# Designing a minibinder against a Paenibacillus YolD-like protein

The target is a YolD-like protein from Paenibacillus: MKKLEGGLWESKFILPEHRARMERDLRESQCREKPILDEQQLEEIDKALYYSKRDGAPVTLKLWDPFLDREAKGIVLAVDPQLKRIKLRWSDDDWDWIEMDEILLATT

The starting binder is: SREAREREAELRRRYEEAAKEAFKAVKRFRKERGNALAFLASFFESERARRILGALREAKRRGLASNRVLEALKQLLFLKRLYEKYFQ

Predicted complex (target, then binder):
Amino acid sequence: MKKLEGGLWESKFILPEHRARMERDLRESQCREKPILDEQQLEEIDKALYYSKRDGAPVTLKLWDPFLDREAKGIVLAVDPQLKRIKLRWSDDDWDWIEMDEILLATT
Amino acid sequence: SREAREREAELRRRYEEAAKEAFKAVKRFRKERGNALAFLASFFESERARRILGALREAKRRGLASNRVLEALKQLLFLKRLYEKYFQ
Repeated sequence: MKKLEGGLWESKFILPEHRARMERDLRESQCREKPILDEQQLEEIDKALYYSKRDGAPVTLKLWDPFLDREAKGIVLAVDPQLKRIKLRWSDDDWDWIEMDEILLATT
Repeated sequence: SREAREREAELRRRYEEAAKEAFKAVKRFRKERGNALAFLASFFESERARRILGALREAKRRGLASNRVLEALKQLLFLKRLYEKYFQ
């Protein structure tokens, strides 16, 4: 039923058991398992991060997420091997830490 | 001119603020357990969501969007498509 002014409509009144079923469906249909990278894939990521930092060259990172493809493009400013994260500059004045284990691919 | 550069800088700041708000909404969605759909409805039926999306789209249209703003728009549009899937 479409929304009617002043009336009830399906999208606003969902029974609790229907809501629970819809929530489960969302989780099952959108959740992605974290891929396991082999040694060569990890080495290529490390190499791309190294050259980005050394040369000040942009790198595009594909980042794991259970629901949504994520991308980060920027220049590697630092690698923190103890905390296993990198510092990536998004723009001239903005940066973020990115966890090494969320990086699925690094391209130039 | 100085006025044009200051106007542009102010626009870019507004777009970056909209991106921060979009990332907060995406982060909230990722953390929801059993209430993700309720959050989507609450957020996307709000005036705040309309303002955030409007700012991000304007930034892209004007060519003033940073990489962070473009990523925020992509992620928020993904959530909007989920909202439409379940509520339309």

All structures and binding outcomes here come from computational prediction, not from measurement.

## Along the binder's fourth helix

What happens if the binder changes from K to W at position 74?

Prediction: The substitution is predicted to diminish binding, so the starting design remains the baseline. K74 hydrogen bonds to the backbone of target D69, whereas the W74 design cannot be placed reliably on the target. A rigid ring is probably a poor stand-in for lysine's flexible reach and charged tip.

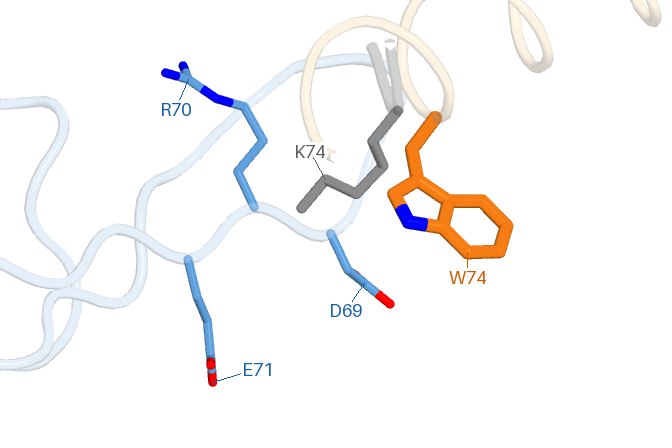
K to W at position 74 near target D69, R70 and E71, with the old side chain gray, the new one orange and target residues blue. In every panel, a dashed line is a polar contact in that particular model; only those that persist from model to model count as bonds in the text.

What about Y to L at position 86, farther along the same helix?

Prediction: This is a predicted loss. Y86 rests against target M22 and L26 and hydrogen bonds to D25 and the L26 backbone. With leucine, no dependable binding arrangement emerges, perhaps because it keeps the hydrophobic character but lacks the ring and hydroxyl.

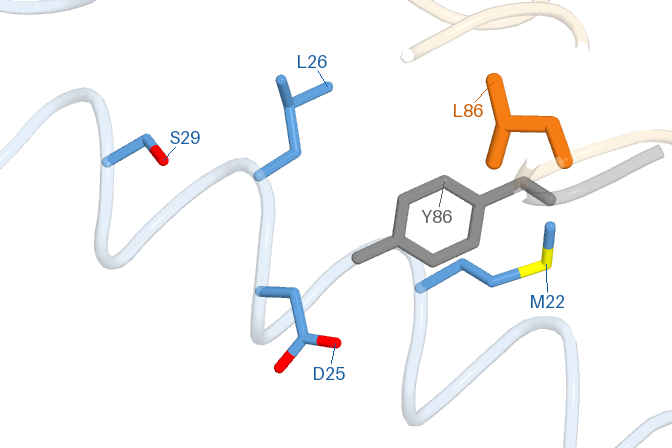
Y to L at position 86, with target M22, D25, L26 and S29.

## Around the loop between the first and second helices

How does the binder fare with N to G at position 35 and A to R at position 41?

Prediction: The pair brings a large predicted gain and becomes the baseline. Loop position 35 only grazes target E23 with either residue. In the second helix, A41 has no lasting contact, while R41 lies against target K12. Elsewhere, binder E32 gains a backbone hydrogen bond to target R27, and binder R30 and Y86 add packing against target P66 and D25, respectively. Glycine may let the loop bend more favorably, but this design cannot separate the two substitutions.

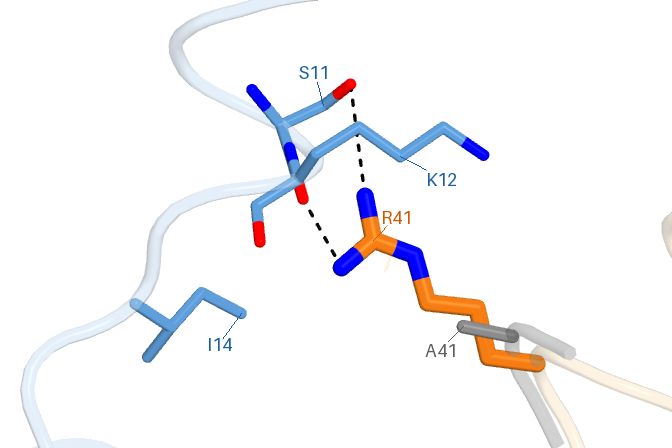
A to R at position 41, with target S11, K12 and I14.

What follows from R to Y at position 30 together with R to G at position 33?

Prediction: Binding is predicted to diminish sharply. R30, in the first helix, forms a salt bridge with target D65 and packs against P66 and R70, while the binder's loop residue R33 only brushes target R27. The new design has no convincing placement. Losing the salt bridge is a plausible cause, though the added glycine could also contribute.

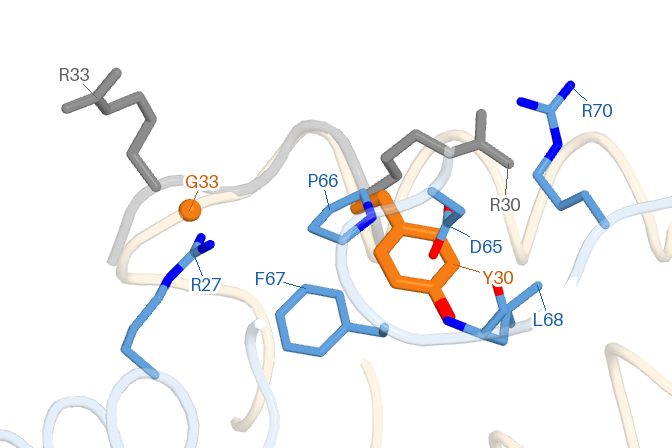
R to Y at position 30 and R to G at position 33, overlaid on the baseline's pose near target R27, D65, P66 and R70.

Suppose we combine R to L at position 41 with Y to W at position 86?

Prediction: The result is a predicted loss. L41 merely skims target S11 and K12. W86 still meets target M22 and L26 and reaches Q30, but lacks tyrosine's hydrogen bonds. Binder E32 also loses its bond to target R27, and binder L82 leaves target L26. Both replacements for Y86 hint that its hydroxyl matters, although this one is not tested alone.

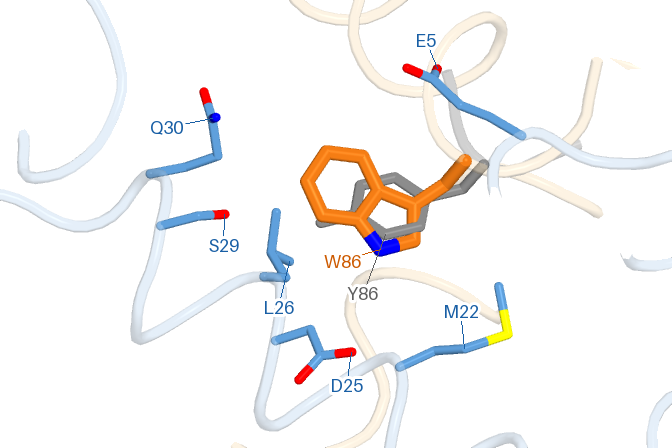
Y to W at position 86, with target M22, D25, L26 and Q30.

## Facing the target's strands

What does E to R at position 16, in the first helix, do?

Prediction: It is predicted to boost binding greatly, and R16 joins the baseline. E16 hardly reaches target S91, but R16 packs against target D94 and forms a salt bridge with it. Trading a negative charge for a positive one likely suits this acidic patch. Binder R68 also adds packing against D94 and binder A38 gains a backbone hydrogen bond to target E23, while binder L82 loses contact with target L26.

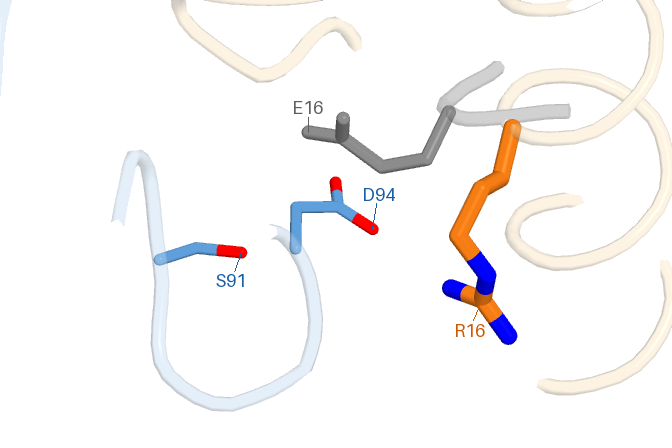
E to R at position 16, with target S91 and D94.

And Q to E at position 75, in the fourth helix?

Prediction: A large predicted loss follows. Both side chains sit against target L68, and the contacts show only that binder A38 loses its bond to target E23, which explains little. Since the shapes are so similar, charge is the likely cause: glutamate may be unwelcome against a leucine and near the target's acidic D69 and E71.

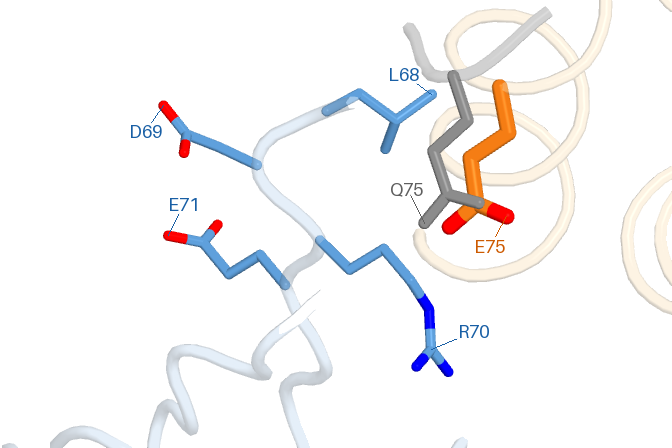
Q to E at position 75, with target L68, D69, R70 and E71.

## The second helix and the surrounding surface

How do L to D at position 37 and F to M at position 78 perform together?

Prediction: They are predicted to diminish binding severely. L37 nestles against target M22, E23 and L26, with a backbone hydrogen bond to E23. D37 instead meets target I14 and M22 and forms a salt bridge with R19. In the fourth helix, F78 covers target F67 and L68, but M78 keeps only L68. Binder A36 and A38 lose their bonds to target E23, and binder F29 leaves target L26. The new salt bridge apparently cannot repay this disruption, though the blame cannot be divided between the substitutions.

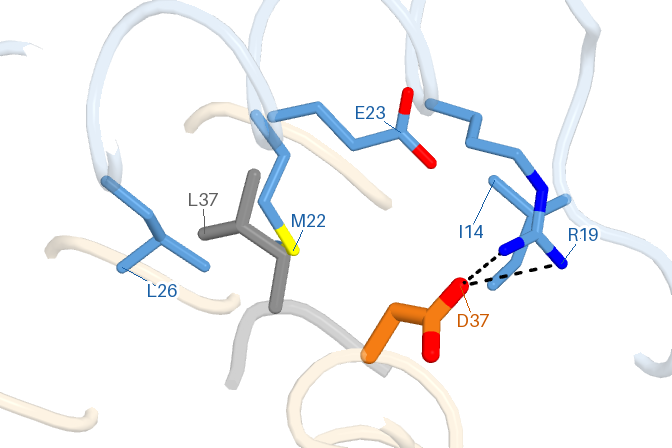
L to D at position 37, with target I14, R19, M22, E23 and L26.

What if we restore a starting residue, with R to A at position 41?

Prediction: Predicted binding is essentially unchanged, and the baseline keeps R41. The arginine packs against target K12 and I14 and hydrogen bonds to the S11 and K12 backbones. Alanine gives all this up, while other binder residues pick up contacts with target L26, S91 and D92. R41 thus looks dispensable here, which suggests that G35 drives the earlier paired gain.

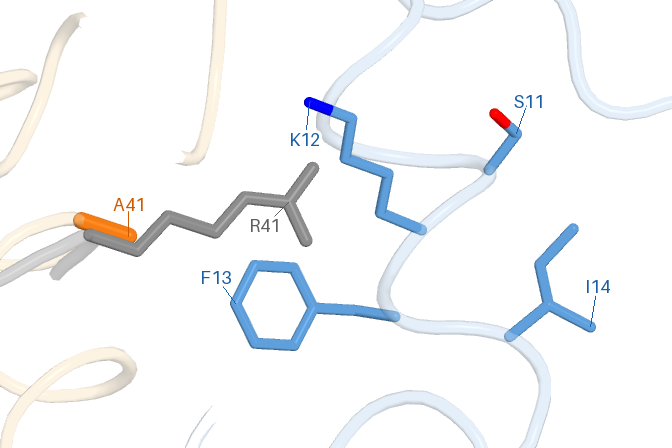
R to A at position 41, with target S11, K12, F13 and I14.

Where does L to Y at position 37 lead?

Prediction: It leads to a predicted loss. Tyrosine keeps leucine's contacts with target M22 and E23 and adds I14 and R19, but gives up L26. Binder A38 loses its bond to target E23, and binder Y86 loses its hold on target D25. Given the aspartate design too, this spot seems to prefer a medium-sized hydrophobic side chain.

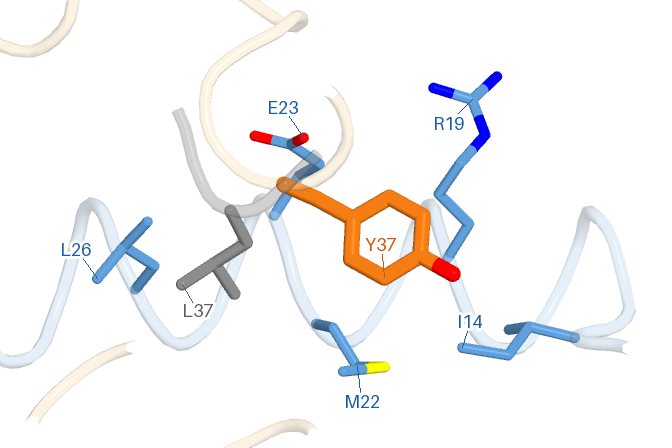
L to Y at position 37, with target I14, R19, M22, E23 and L26.

What is the effect of R to W at position 30?

Prediction: The predicted loss is large. R30 lies along target D65, P66 and R70, pairing its charge with D65 despite the nearby positive R70. With tryptophan, the complex has no reliable arrangement. Either the ring's bulk or the missing charge could be responsible.

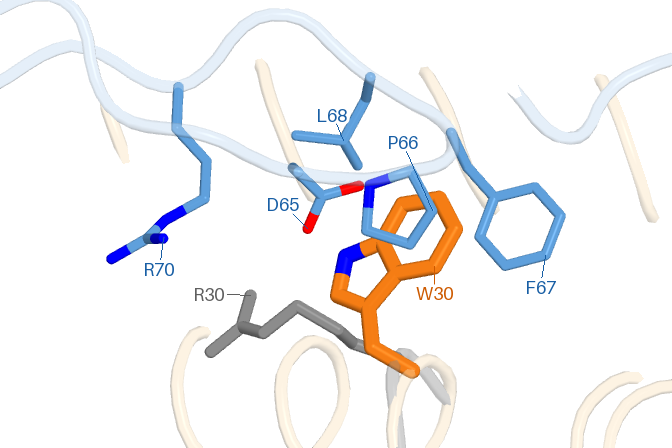
R to W at position 30, overlaid on the baseline's pose near target D65, P66, F67 and R70.

How about Q to Y at position 88, the binder's C-terminus?

Prediction: Binding is predicted to hold steady, and Q88 stays. Neither residue makes a persistent contact with the target, so the ring presumably has little to work with.

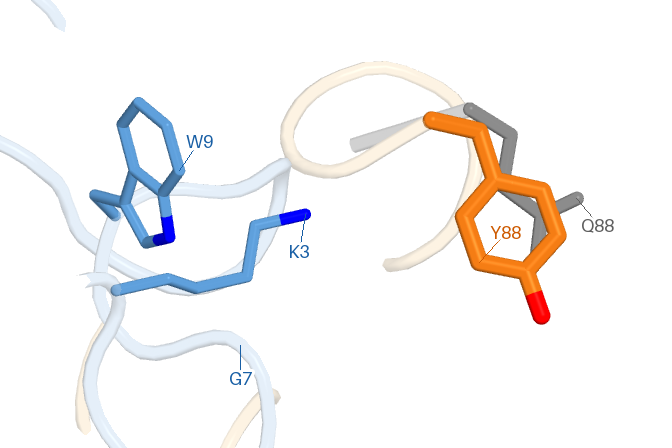
Q to Y at position 88, with target K3, G7 and W9.

What comes of A to V at position 38, in the second helix?

Prediction: The predicted effect is neutral, so the baseline retains A38. Alanine's backbone hydrogen bond to target E23 gives way to valine's packing against target R19. The two may offset each other, or this particular bond may count for little.

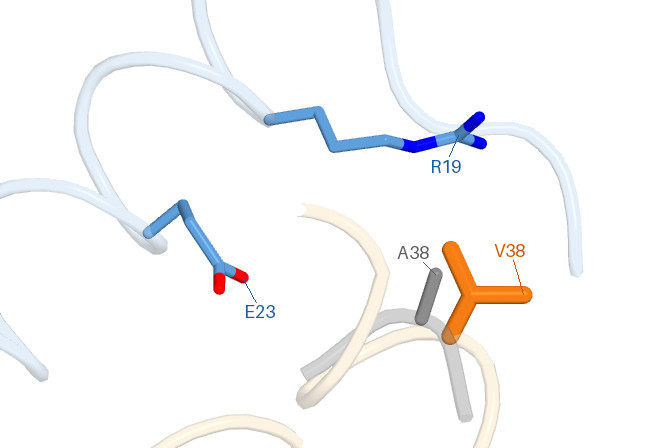
A to V at position 38, with target R19 and E23.

## Across the first and fourth helices

How does R to M at position 30 compare with the baseline?

Prediction: It is predicted to diminish binding steeply. Arginine's contacts with target D65, P66 and R70 are replaced by no well-defined interface. Methionine is long and flexible like arginine, so bulk alone is an unlikely explanation. Tyrosine, tryptophan and methionine all lack the positive charge, which points to the D65 salt bridge.

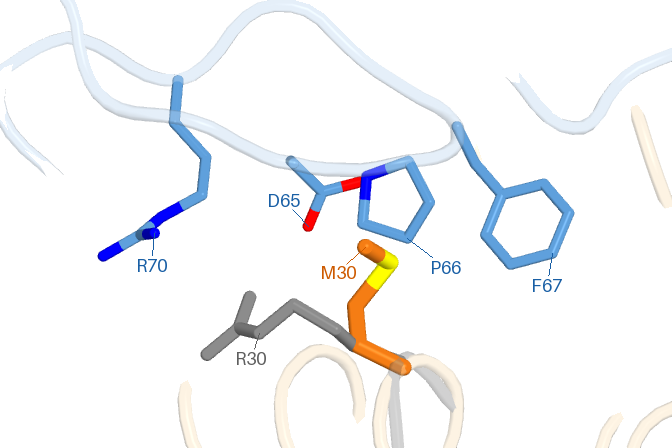
R to M at position 30, overlaid on the baseline's pose near target D65, P66, F67 and R70.

What happens with F to Q at position 23, in the first helix?

Prediction: This is a predicted gain, and the design becomes the baseline. F23 has no consistent target contact, and Q23 only brushes target W90 and D96. In the binder's fourth helix, N67 gains packing against target K73, and Q75 against target R70. The direct contacts hardly explain the gain, but a smaller, polar residue may let that helix settle better.

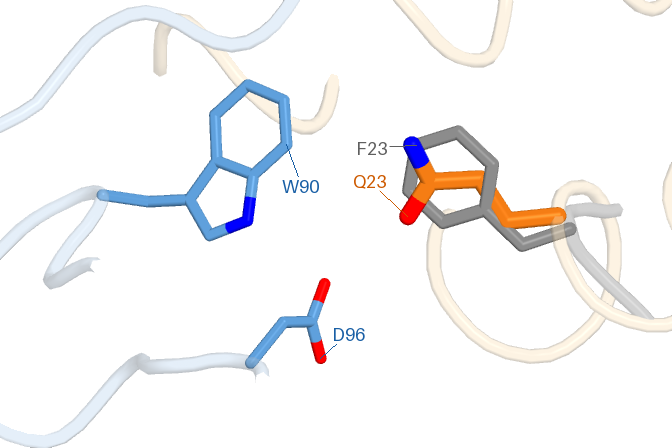
F to Q at position 23, with target W90 and D96.

What about N to I at position 67, in the fourth helix?

Prediction: The design suffers a large predicted loss. Both residues lie against target K73 and W90, so the local contacts do not account for it. Elsewhere, binder R30, E71 and Y86 lose packing against target R70, W90 and D25, respectively, while binder L82 regains target L26. Isoleucine is nonpolar and branches next to the backbone, and either trait might shift the helix.

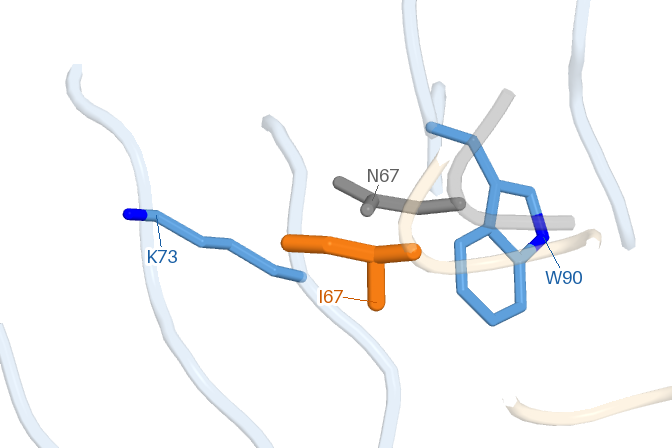
N to I at position 67, with target K73 and W90.

What do K to E at position 24 and N to Q at position 67 do together?

Prediction: Predicted binding stays about level, and neither is carried forward. Position 24, in the first helix, makes no sustained target contact either way. Q67 preserves the packing against target K73 and W90. Glutamine shares asparagine's amide, which fits a preference for a polar residue here, although the paired substitutions could mask each other.

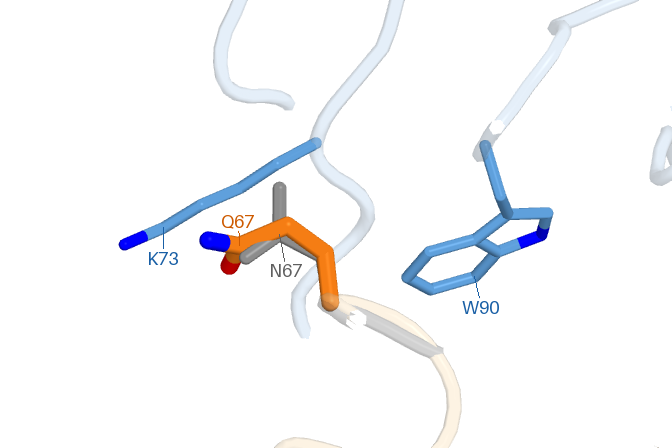
N to Q at position 67, with target K73 and W90.

How does the binder respond to F to M at position 29, in the first helix?

Prediction: Binding is predicted to diminish. F29 spans target L26 and F67, whereas M29 reaches only F67. Binder K74 also loses its bond to the target D69 backbone, and binder F87 leaves target M22. The broad ring probably bridges this hydrophobic surface better than a slender chain can.

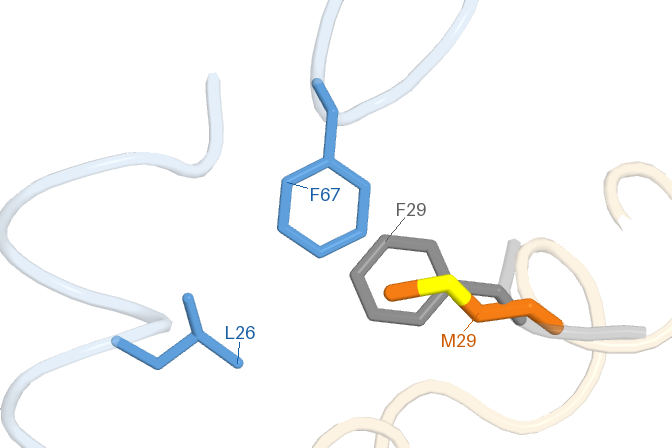
F to M at position 29, with target L26 and F67.

## What this target wants from a binder

The best design overall carries E to R at position 16, F to Q at position 23, N to G at position 35 and A to R at position 41, for a large predicted gain over the start.

Its sequence is: SREAREREAELRRRYREAAKEAQKAVKRFRKERGGALAFLRSFFESERARRILGALREAKRRGLASNRVLEALKQLLFLKRLYEKYFQ

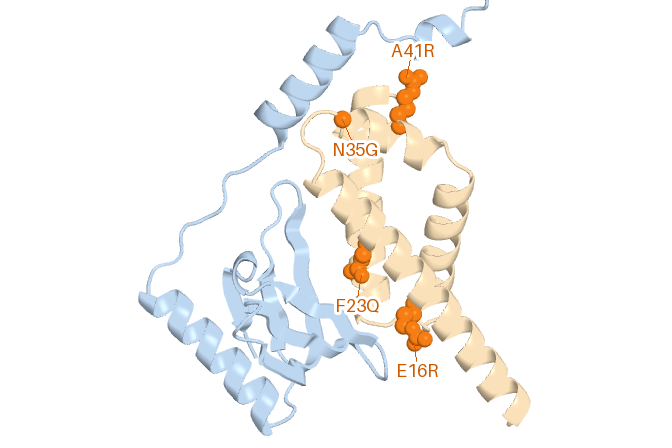
The whole final complex, with the target pale blue, the binder pale orange and side chains that differ from the start as orange spheres.

The predictions favor hydrophobic cover for target M22, L26, F67 and L68. On the binder, that means an aromatic F29, a medium-sized L37 and probably F78, with Y86 adding both a ring and hydrogen bonds.

Around that surface, they favor arginine at binder positions 16 and 30, facing target D94 and D65, and lysine at 74 to reach the target D69 backbone. Neutral amides suit binder positions 23, 67 and 75, and glycine appears to suit the loop at 35. Positions 24, 38, 41 and 88 seem to tolerate the alternatives that leave predicted binding level: E, V, A and Y, respectively.

The predictions argue against removing the charge at binder position 30, placing an acid at 75 or probably 37, putting large rings at 37 or 74, using isoleucine at 67, or giving up F29 or Y86.